The target is a ParE-like toxin domain protein from Methanomicrobia: MIFSRTTMFELKFHPAVKKDLKKIGKSVAREIKDKHFRNIKENPSTSENLSHMFKGLKSYHFKSGTVEYRIIHEIYECENIVIVLLIGKRENLYSKLKRRID

The starting binder is a nanobody: QVQLQESGGGLVQPGGSLRLSCAASGFTVYRYIMSWVRQAPGEGREWVSSIFRHIDDTYYADSVKGRFTIARDNVKNTLYLLMDSLKSDDTAVYYCARTKRPRTLEGDSWGQGTQVTVSS

The predicted pose of the binder on its target:
């Protein structure tokens, strides 16, 4: 049985995400491109909500090896777009995000 | 204090061009979705164009697509609307706005507007 999706989102990227992917290494970056971006495109609303100064943003969580990663993104449902703002390890994520979005 | 100030409006003949400017203070335009909204005499407000924060993606109302260009100068902290092939239907007060979404009339900060009049 094939389940049809009613919505499929287009990903757009903050310019600094290219550097984020380079910094985390080829193996994890490939996993992100092959699996995690697809998951976000198909169902971005299942990512966790951020709060306080980051209210309105989502955090997609995954683990690769023993390391926990986050993909921070923002959903624009009417426009059918998800903007990926930051990719990184769990540690120092929110200080990095604060600097990235002000 | 967040402030937006439009300029560059005026009287122009059909087919003419204008460049509107929106100088921002109290915030960085790059970090927000910025929009142009217009209001013709006796009409409600109409969304015209938006540019996304952090990325350069732009959106236009069908009525202006191909004729208007939204642009952002991050050094001058200024939003622009380049208007070509102007028509009488483009006559309106044009507002610069900081909005939470593209394609919306809901802004959290607005300029006072600049009048554009297209007449022969």
């Amino acid at each position: 049985m094939i389940f049809s999706r009613t919505t499929m989102f287009e990903l757009k990227f903050h310019p600094a995400v290219k550097k984020d992917l380079k910094k985390i290494g080829k193996s994890v970056a490939r996993e992100i491109k092959d699996k995690h971006f697809r998951n976000i495109k198909e169902n971005p609303s299942t990512s966790e909500n951020l709060s306080h100064m980051f209210k309105g943003l989502k955090s997609y969580h995954f683990k690769s090896g023993t390391v926990e990663y986050r993909i921070i993104h923002e959903i624009y449902e009417c426009e059918n777009i998800v903007i990926v703002l930051l990719i990184g390890k769990r540690e120092n994520l929110y200080s990095k995000l604060k600097r990235r979005i002000d | 204090q967040v402030q937006l100030q439009e300029s560059g409006g005026g009287l122009v003949q059909p087919g003419g061009s204008l460049r509107l400017s929106c100088a921002a203070s109290g915030f960085t335009v790059y970090r927000y979705i910025m929009s142009w909204v217009r209001q013709a005499p006796g009409e409600g407000r109409e969304w015209v164009s938006s540019i996304f924060r952090h990325i350069d993606d732009t959106y236009y109302a069908d009525s202006v697509k191909g004729r208007f260009t939204i642009a952002r100068d991050n050094v001058k902290n200024t939003l622009y609307l380049l208007m070509d092939s102007l028509k009488s239907d483009d006559t309106a007060v044009y507002y610069c706005a900081r909005t939470k979404r593209p394609r919306t009339l809901e802004g959290d900060s607005w300029g006072q507007g600049t009048q554009v009049t297209v007449s022969s």

The nanobody's CDR2 loop covers a site built around target strand residues Lys12, Glu74, Tyr76, Ile81 and Ile83. CDR1 reaches the target's terminal Asp102, while CDR3 meets target Cys78 and Glu79. Both chains are numbered sequentially, with no antibody numbering scheme, and every mutation is in the binder. All structures and binding effects here are a prediction model's plausible estimates, and none has been measured. Each variant is compared with the parent sequence, the best design so far.

Problem: Binder Arg31 in CDR1 forms a salt bridge with target Asp102. Is the Arg31Lys variant predicted to bind more strongly?

Solution: No, it appears comparable, and the parent sequence stays. Lysine touches Asp102 without the bridge, suggesting that this charge pair contributes little.

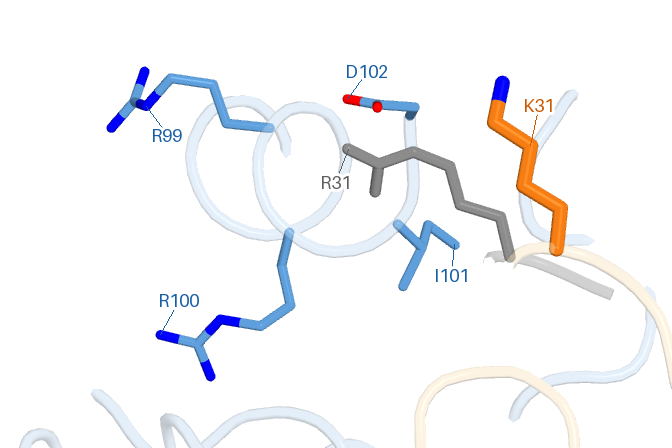
Arg31Lys near target Ile101 and Asp102, with the old side chain gray, the new one orange and target residues blue. Dashes in these pictures mark polar contacts in a single prediction; the text counts only contacts that most of the models share.

Problem: Binder Arg101 in CDR3 touches target Cys78 and forms a salt bridge with Glu79. How does Arg101Ser stack up against the parent sequence?

Solution: Roughly level in predicted binding, so it is not kept. Serine only grazes Glu79, so this bridge also seems dispensable.

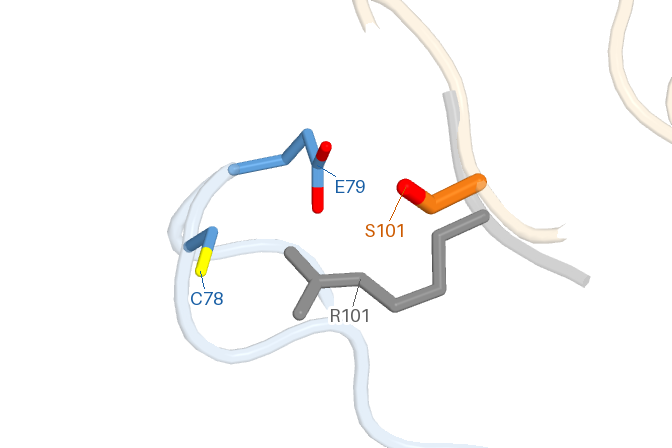
Arg101Ser beside target Cys78 and Glu79.

Problem: Binder Pro102 in CDR3 rests against target Glu79. Does Pro102Arg strengthen or weaken the complex?

Solution: It is predicted to do neither, and proline stays. Arginine still touches Glu79. Binder Arg53 gains a hydrogen bond to target Tyr76 while binder Arg101 loses its salt bridge, changes that may cancel.

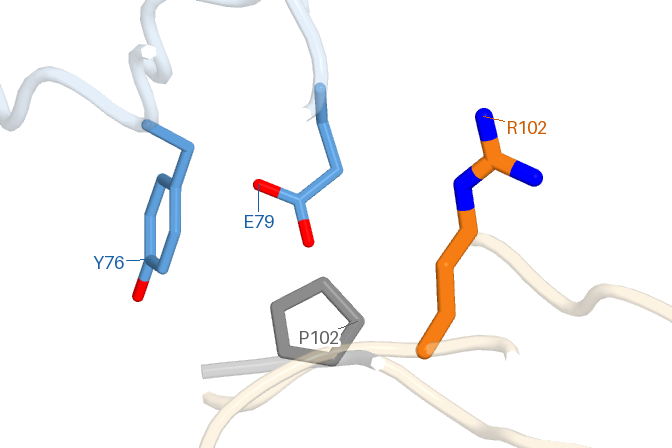
Pro102Arg with target Tyr76 and Glu79.

Problem: Evaluate Arg31Leu, which replaces the charged partner of target Asp102 with a hydrophobic residue: better binder, worse binder, or equivalent?

Solution: Equivalent in the model, so it is set aside. Leucine merely brushes target Ile101 and Asp102, again suggesting that the bridge matters little.

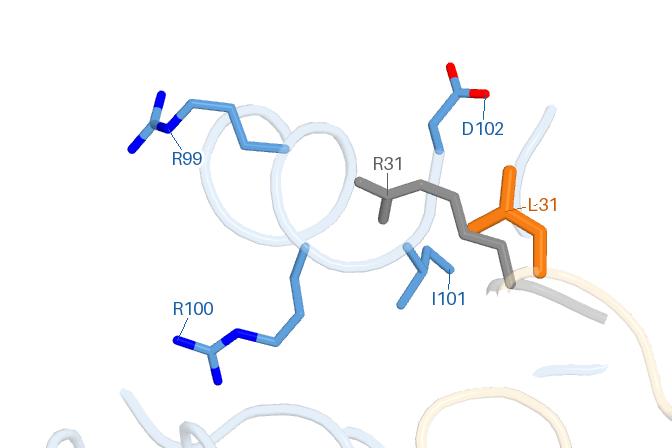
Arg31Leu beside target residues Arg99 through Asp102.

Problem: Binder Ile33 in CDR1 lies against target Tyr76. Would Ile33Val make binding worse or better?

Solution: Better, by prediction, and Val33 joins the parent sequence. Valine hardly reaches Tyr76, but binder Tyr30 now touches target Ile101 and hydrogen bonds to the backbone of target Arg100. The smaller side chain may let CDR1 settle differently.

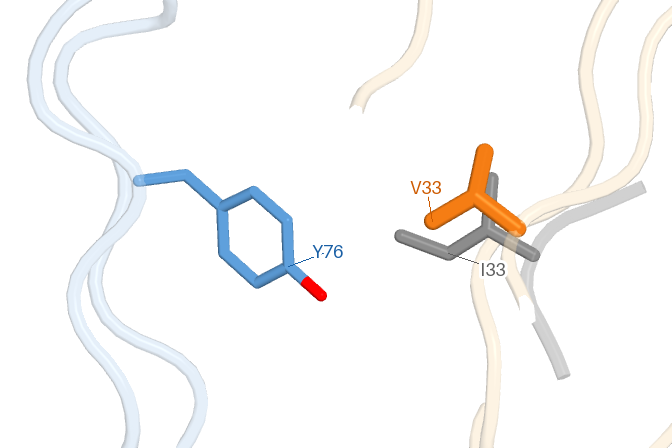
Ile33Val next to target Tyr76.

Problem: Binder Arg31 now only skims target Ile101 and Asp102. Is the Arg31Ser variant predicted to bind more strongly?

Solution: No, it appears comparable, so arginine stays. Serine hydrogen bonds to the backbone of target Ile101, but binder Tyr30 loses its contact with that residue, perhaps offsetting the gain.

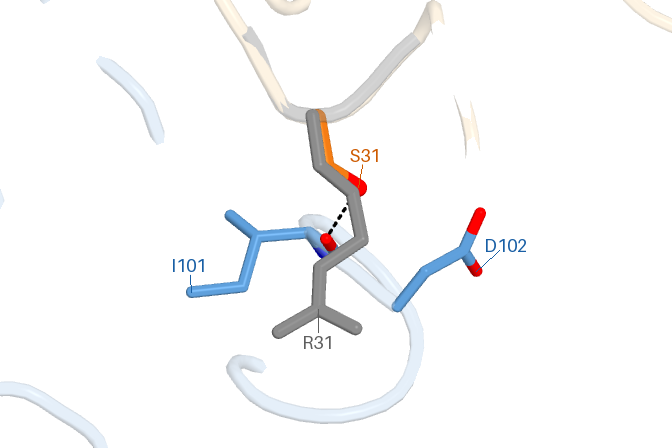
Arg31Ser with target Ile101 and Asp102.

Problem: Binder Arg101 contacts target Cys78 and pairs with the charge of Glu79. How does Arg101Glu compare with the parent sequence?

Solution: It falls behind in predicted binding and is dropped. Glutamate sits near the likewise negative Glu79, and binder Phe52 loses contact with target Tyr76. Since serine is tolerated here, repulsion is a likelier cause than the missing bridge.

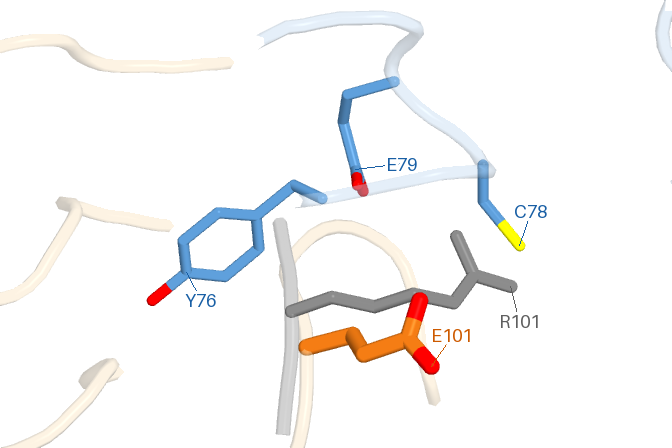
Arg101Glu near target Tyr76, Cys78 and Glu79.

Problem: Binder Tyr59 in CDR2 leans on target Ile81. Does Tyr59Trp strengthen or weaken the complex?

Solution: It strengthens the modelled complex and is carried forward. Tryptophan spans target Glu79 and Ile81, although binder Phe52 loses its Ile81 contact. The larger ring probably buries more surface.

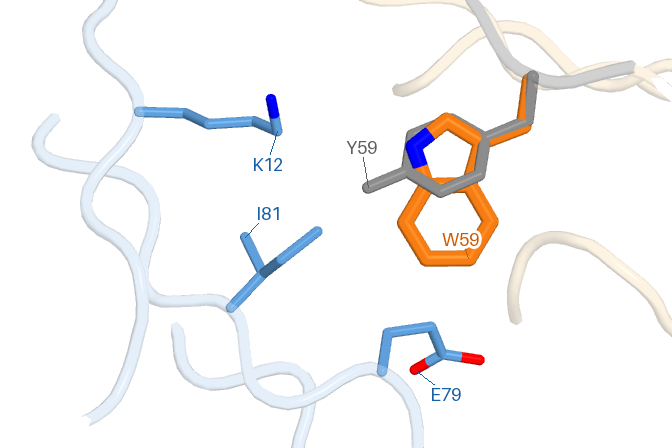
Tyr59Trp with target Lys12, Glu79 and Ile81.

Problem: Binder Ile55 in CDR2 sits against target Lys12, His14 and Ile83. Is Ile55Lys a better, worse or equivalent binder?

Solution: A far worse one, as predicted, so isoleucine stays. The model cannot place this variant reliably, leaving its contacts unknown. A positive charge between Lys12 and nonpolar Ile83 is plausibly costly.

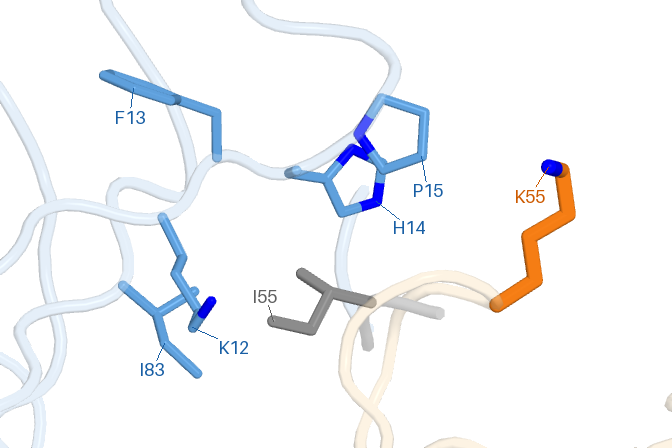
Ile55Lys overlaid on the parent structure, near target Lys12, His14 and Ile83.

Problem: Binder His54 in CDR2 touches target Leu85 and Ile101 and hydrogen bonds to the latter's backbone, while its own backbone bonds to target His14. Would His54Phe make binding worse or better?

Solution: Better in the model, and Phe54 enters the parent sequence. Its ring nestles among target His14, Ile83, Leu85 and Ile101, and binder Phe52 regains target Ile81. Hydrophobic packing apparently outweighs the lost hydrogen bonds and the loss of binder Tyr30's contacts.

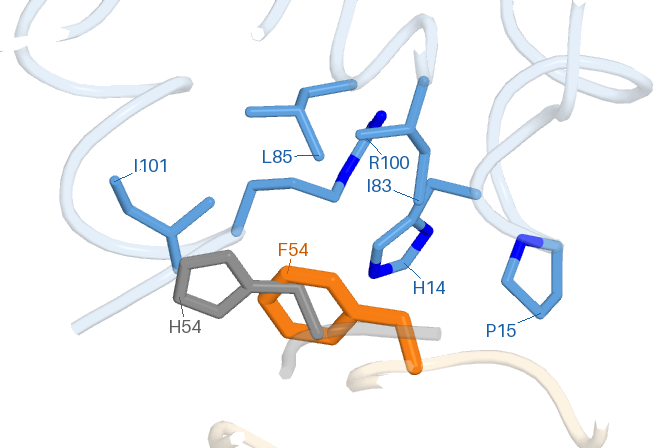
His54Phe among target His14, Ile83, Leu85 and Ile101.

Problem: Binder Phe54 contacts target His14, Ile83, Leu85 and Ile101. Is the Phe54Asn variant predicted to bind more strongly?

Solution: No, it appears to bind far more weakly and is discarded. Asparagine makes only glancing contact with target His14, Pro15, Leu85 and Ile101. It is probably too small and polar for this patch.

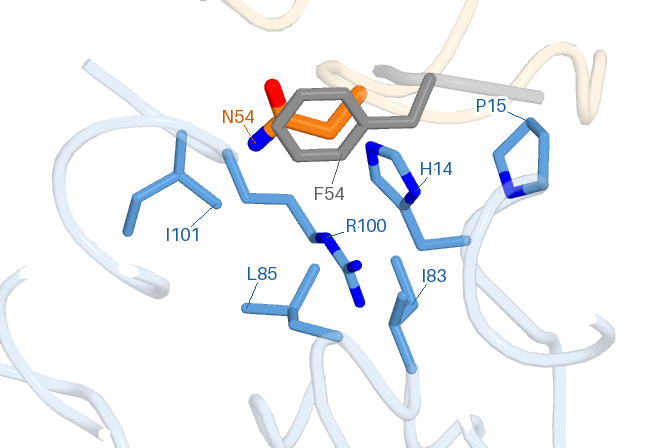
Phe54Asn with target His14, Pro15, Leu85 and Ile101.

Problem: Phe54Trp enlarges the ring lying against target His14, Ile83, Leu85 and Ile101. How does it stack up against the parent sequence?

Solution: Behind it in predicted binding, so phenylalanine stays. Tryptophan keeps Leu85 and Ile101 but trades His14 and Ile83 for target Leu57 and Glu74. Its bulk seems to force a less suitable fit.

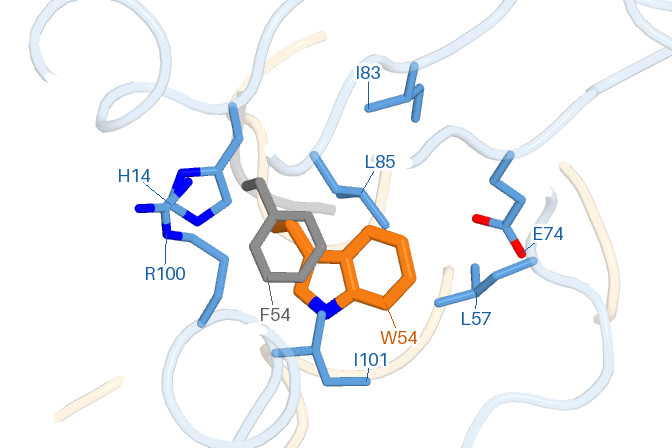
Phe54Trp among target His14, Leu57, Glu74, Ile83, Leu85 and Ile101.

Problem: Binder Phe52 in CDR2 covers target Tyr76, Ile81 and Ile83. Does Phe52Val strengthen or weaken the complex?

Solution: Neither, by prediction, and the parent sequence stands. Valine retains Tyr76 and Ile83. New contacts, including binder Val33 with Tyr76 and binder Ile55 with Ile83, may compensate for those lost.

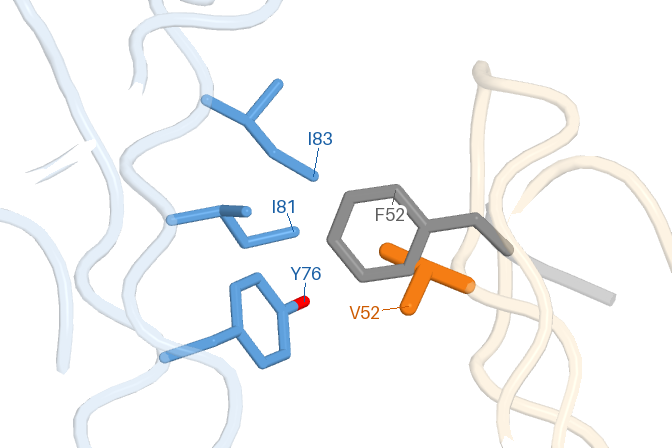
Phe52Val beside target Tyr76, Ile81 and Ile83.

Problem: Evaluate Phe52Arg, at the same position facing target Tyr76, Ile81 and Ile83: better binder, worse binder, or equivalent?

Solution: Far worse in the prediction, and it is dropped. No trustworthy arrangement of the complex emerges, so contacts cannot explain the result. Given that valine is tolerated, the likely trouble is charge on a hydrophobic surface.

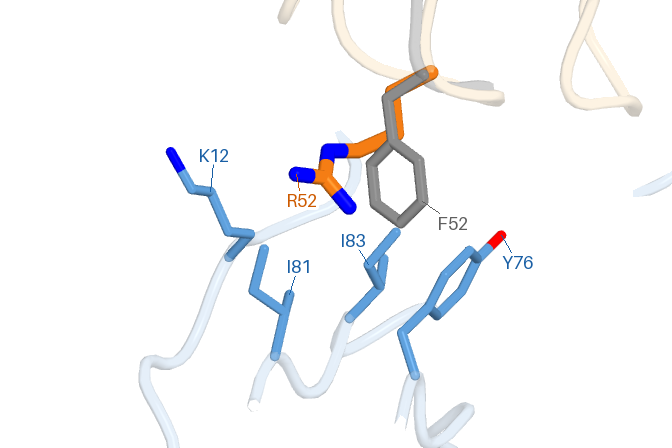
Phe52Arg with target Lys12, Tyr76, Ile81 and Ile83.

Problem: Binder Arg31 now lies against target Ile101 and Asp102 and hydrogen bonds to the Asp102 backbone. Would Arg31Trp make binding worse or better?

Solution: Much worse, as modelled, so it is not kept. Tryptophan loses the hydrogen bond and only brushes target His14, Arg100, Ile101 and Asp102. The rigid, bulky ring may not fit beside the target's chain end.

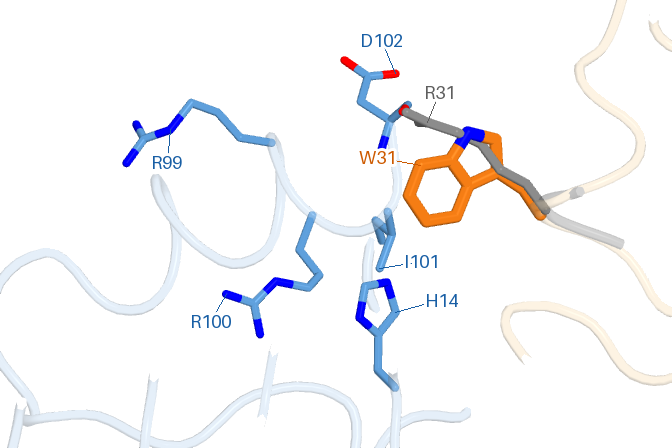
Arg31Trp near target His14, Arg100, Ile101 and Asp102.

Problem: Binder Arg31 has those same contacts with target Ile101 and Asp102. In the current parent sequence, is Arg31Ser predicted to bind more strongly?

Solution: Yes, it appears to, and it is kept. Serine preserves the hydrogen bond to the Asp102 backbone and may cost less to immobilize than arginine. The same mutation is neutral before Trp59 and Phe54 arrive, so its value seems to depend on its surroundings, though the contacts do not settle why.

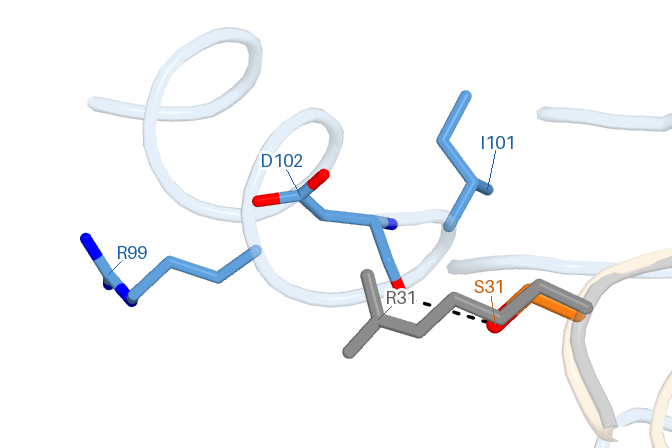
Arg31Ser beside target Arg99, Ile101 and Asp102.

The best design combines Arg31Ser, Ile33Val, His54Phe and Tyr59Trp, and is predicted to bind far better than the start: QVQLQESGGGLVQPGGSLRLSCAASGFTVYSYVMSWVRQAPGEGREWVSSIFRFIDDTWYADSVKGRFTIARDNVKNTLYLLMDSLKSDDTAVYYCARTKRPRTLEGDSWGQGTQVTVSS

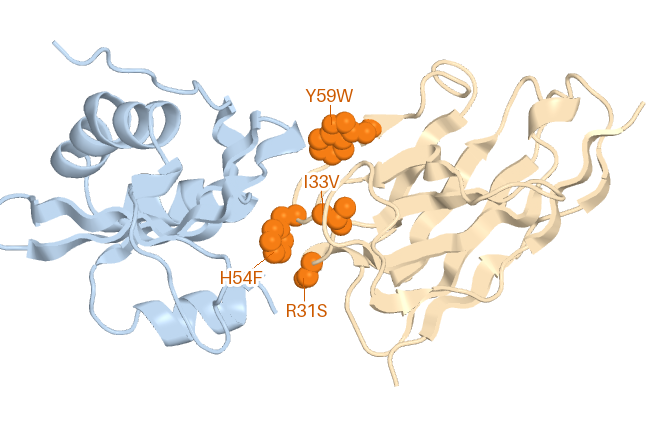
The final complex, with the target pale blue, the binder pale orange and the mutated side chains as orange spheres.

What does this target want from a binder? The predictions favor a largely hydrophobic CDR2 carrying the interface. Binder position 54 does best with phenylalanine against target His14, Leu85 and Ile101, and position 59 with tryptophan across target Glu79 and Ile81. Position 52 accepts phenylalanine or valine, and isoleucine suits 55. Salt bridges from binder Arg53 to target Glu74 and binder Asp57 to target Lys12 flank this core, though no variant tests them. In CDR1, the predictions favor small residues: valine at 33 and, alongside the CDR2 mutations, serine at 31.

They disfavor positive charge at binder positions 52 and 55, negative charge at binder position 101 near target Glu79, a small polar residue at 54, and the bulk of tryptophan at 31 or 54.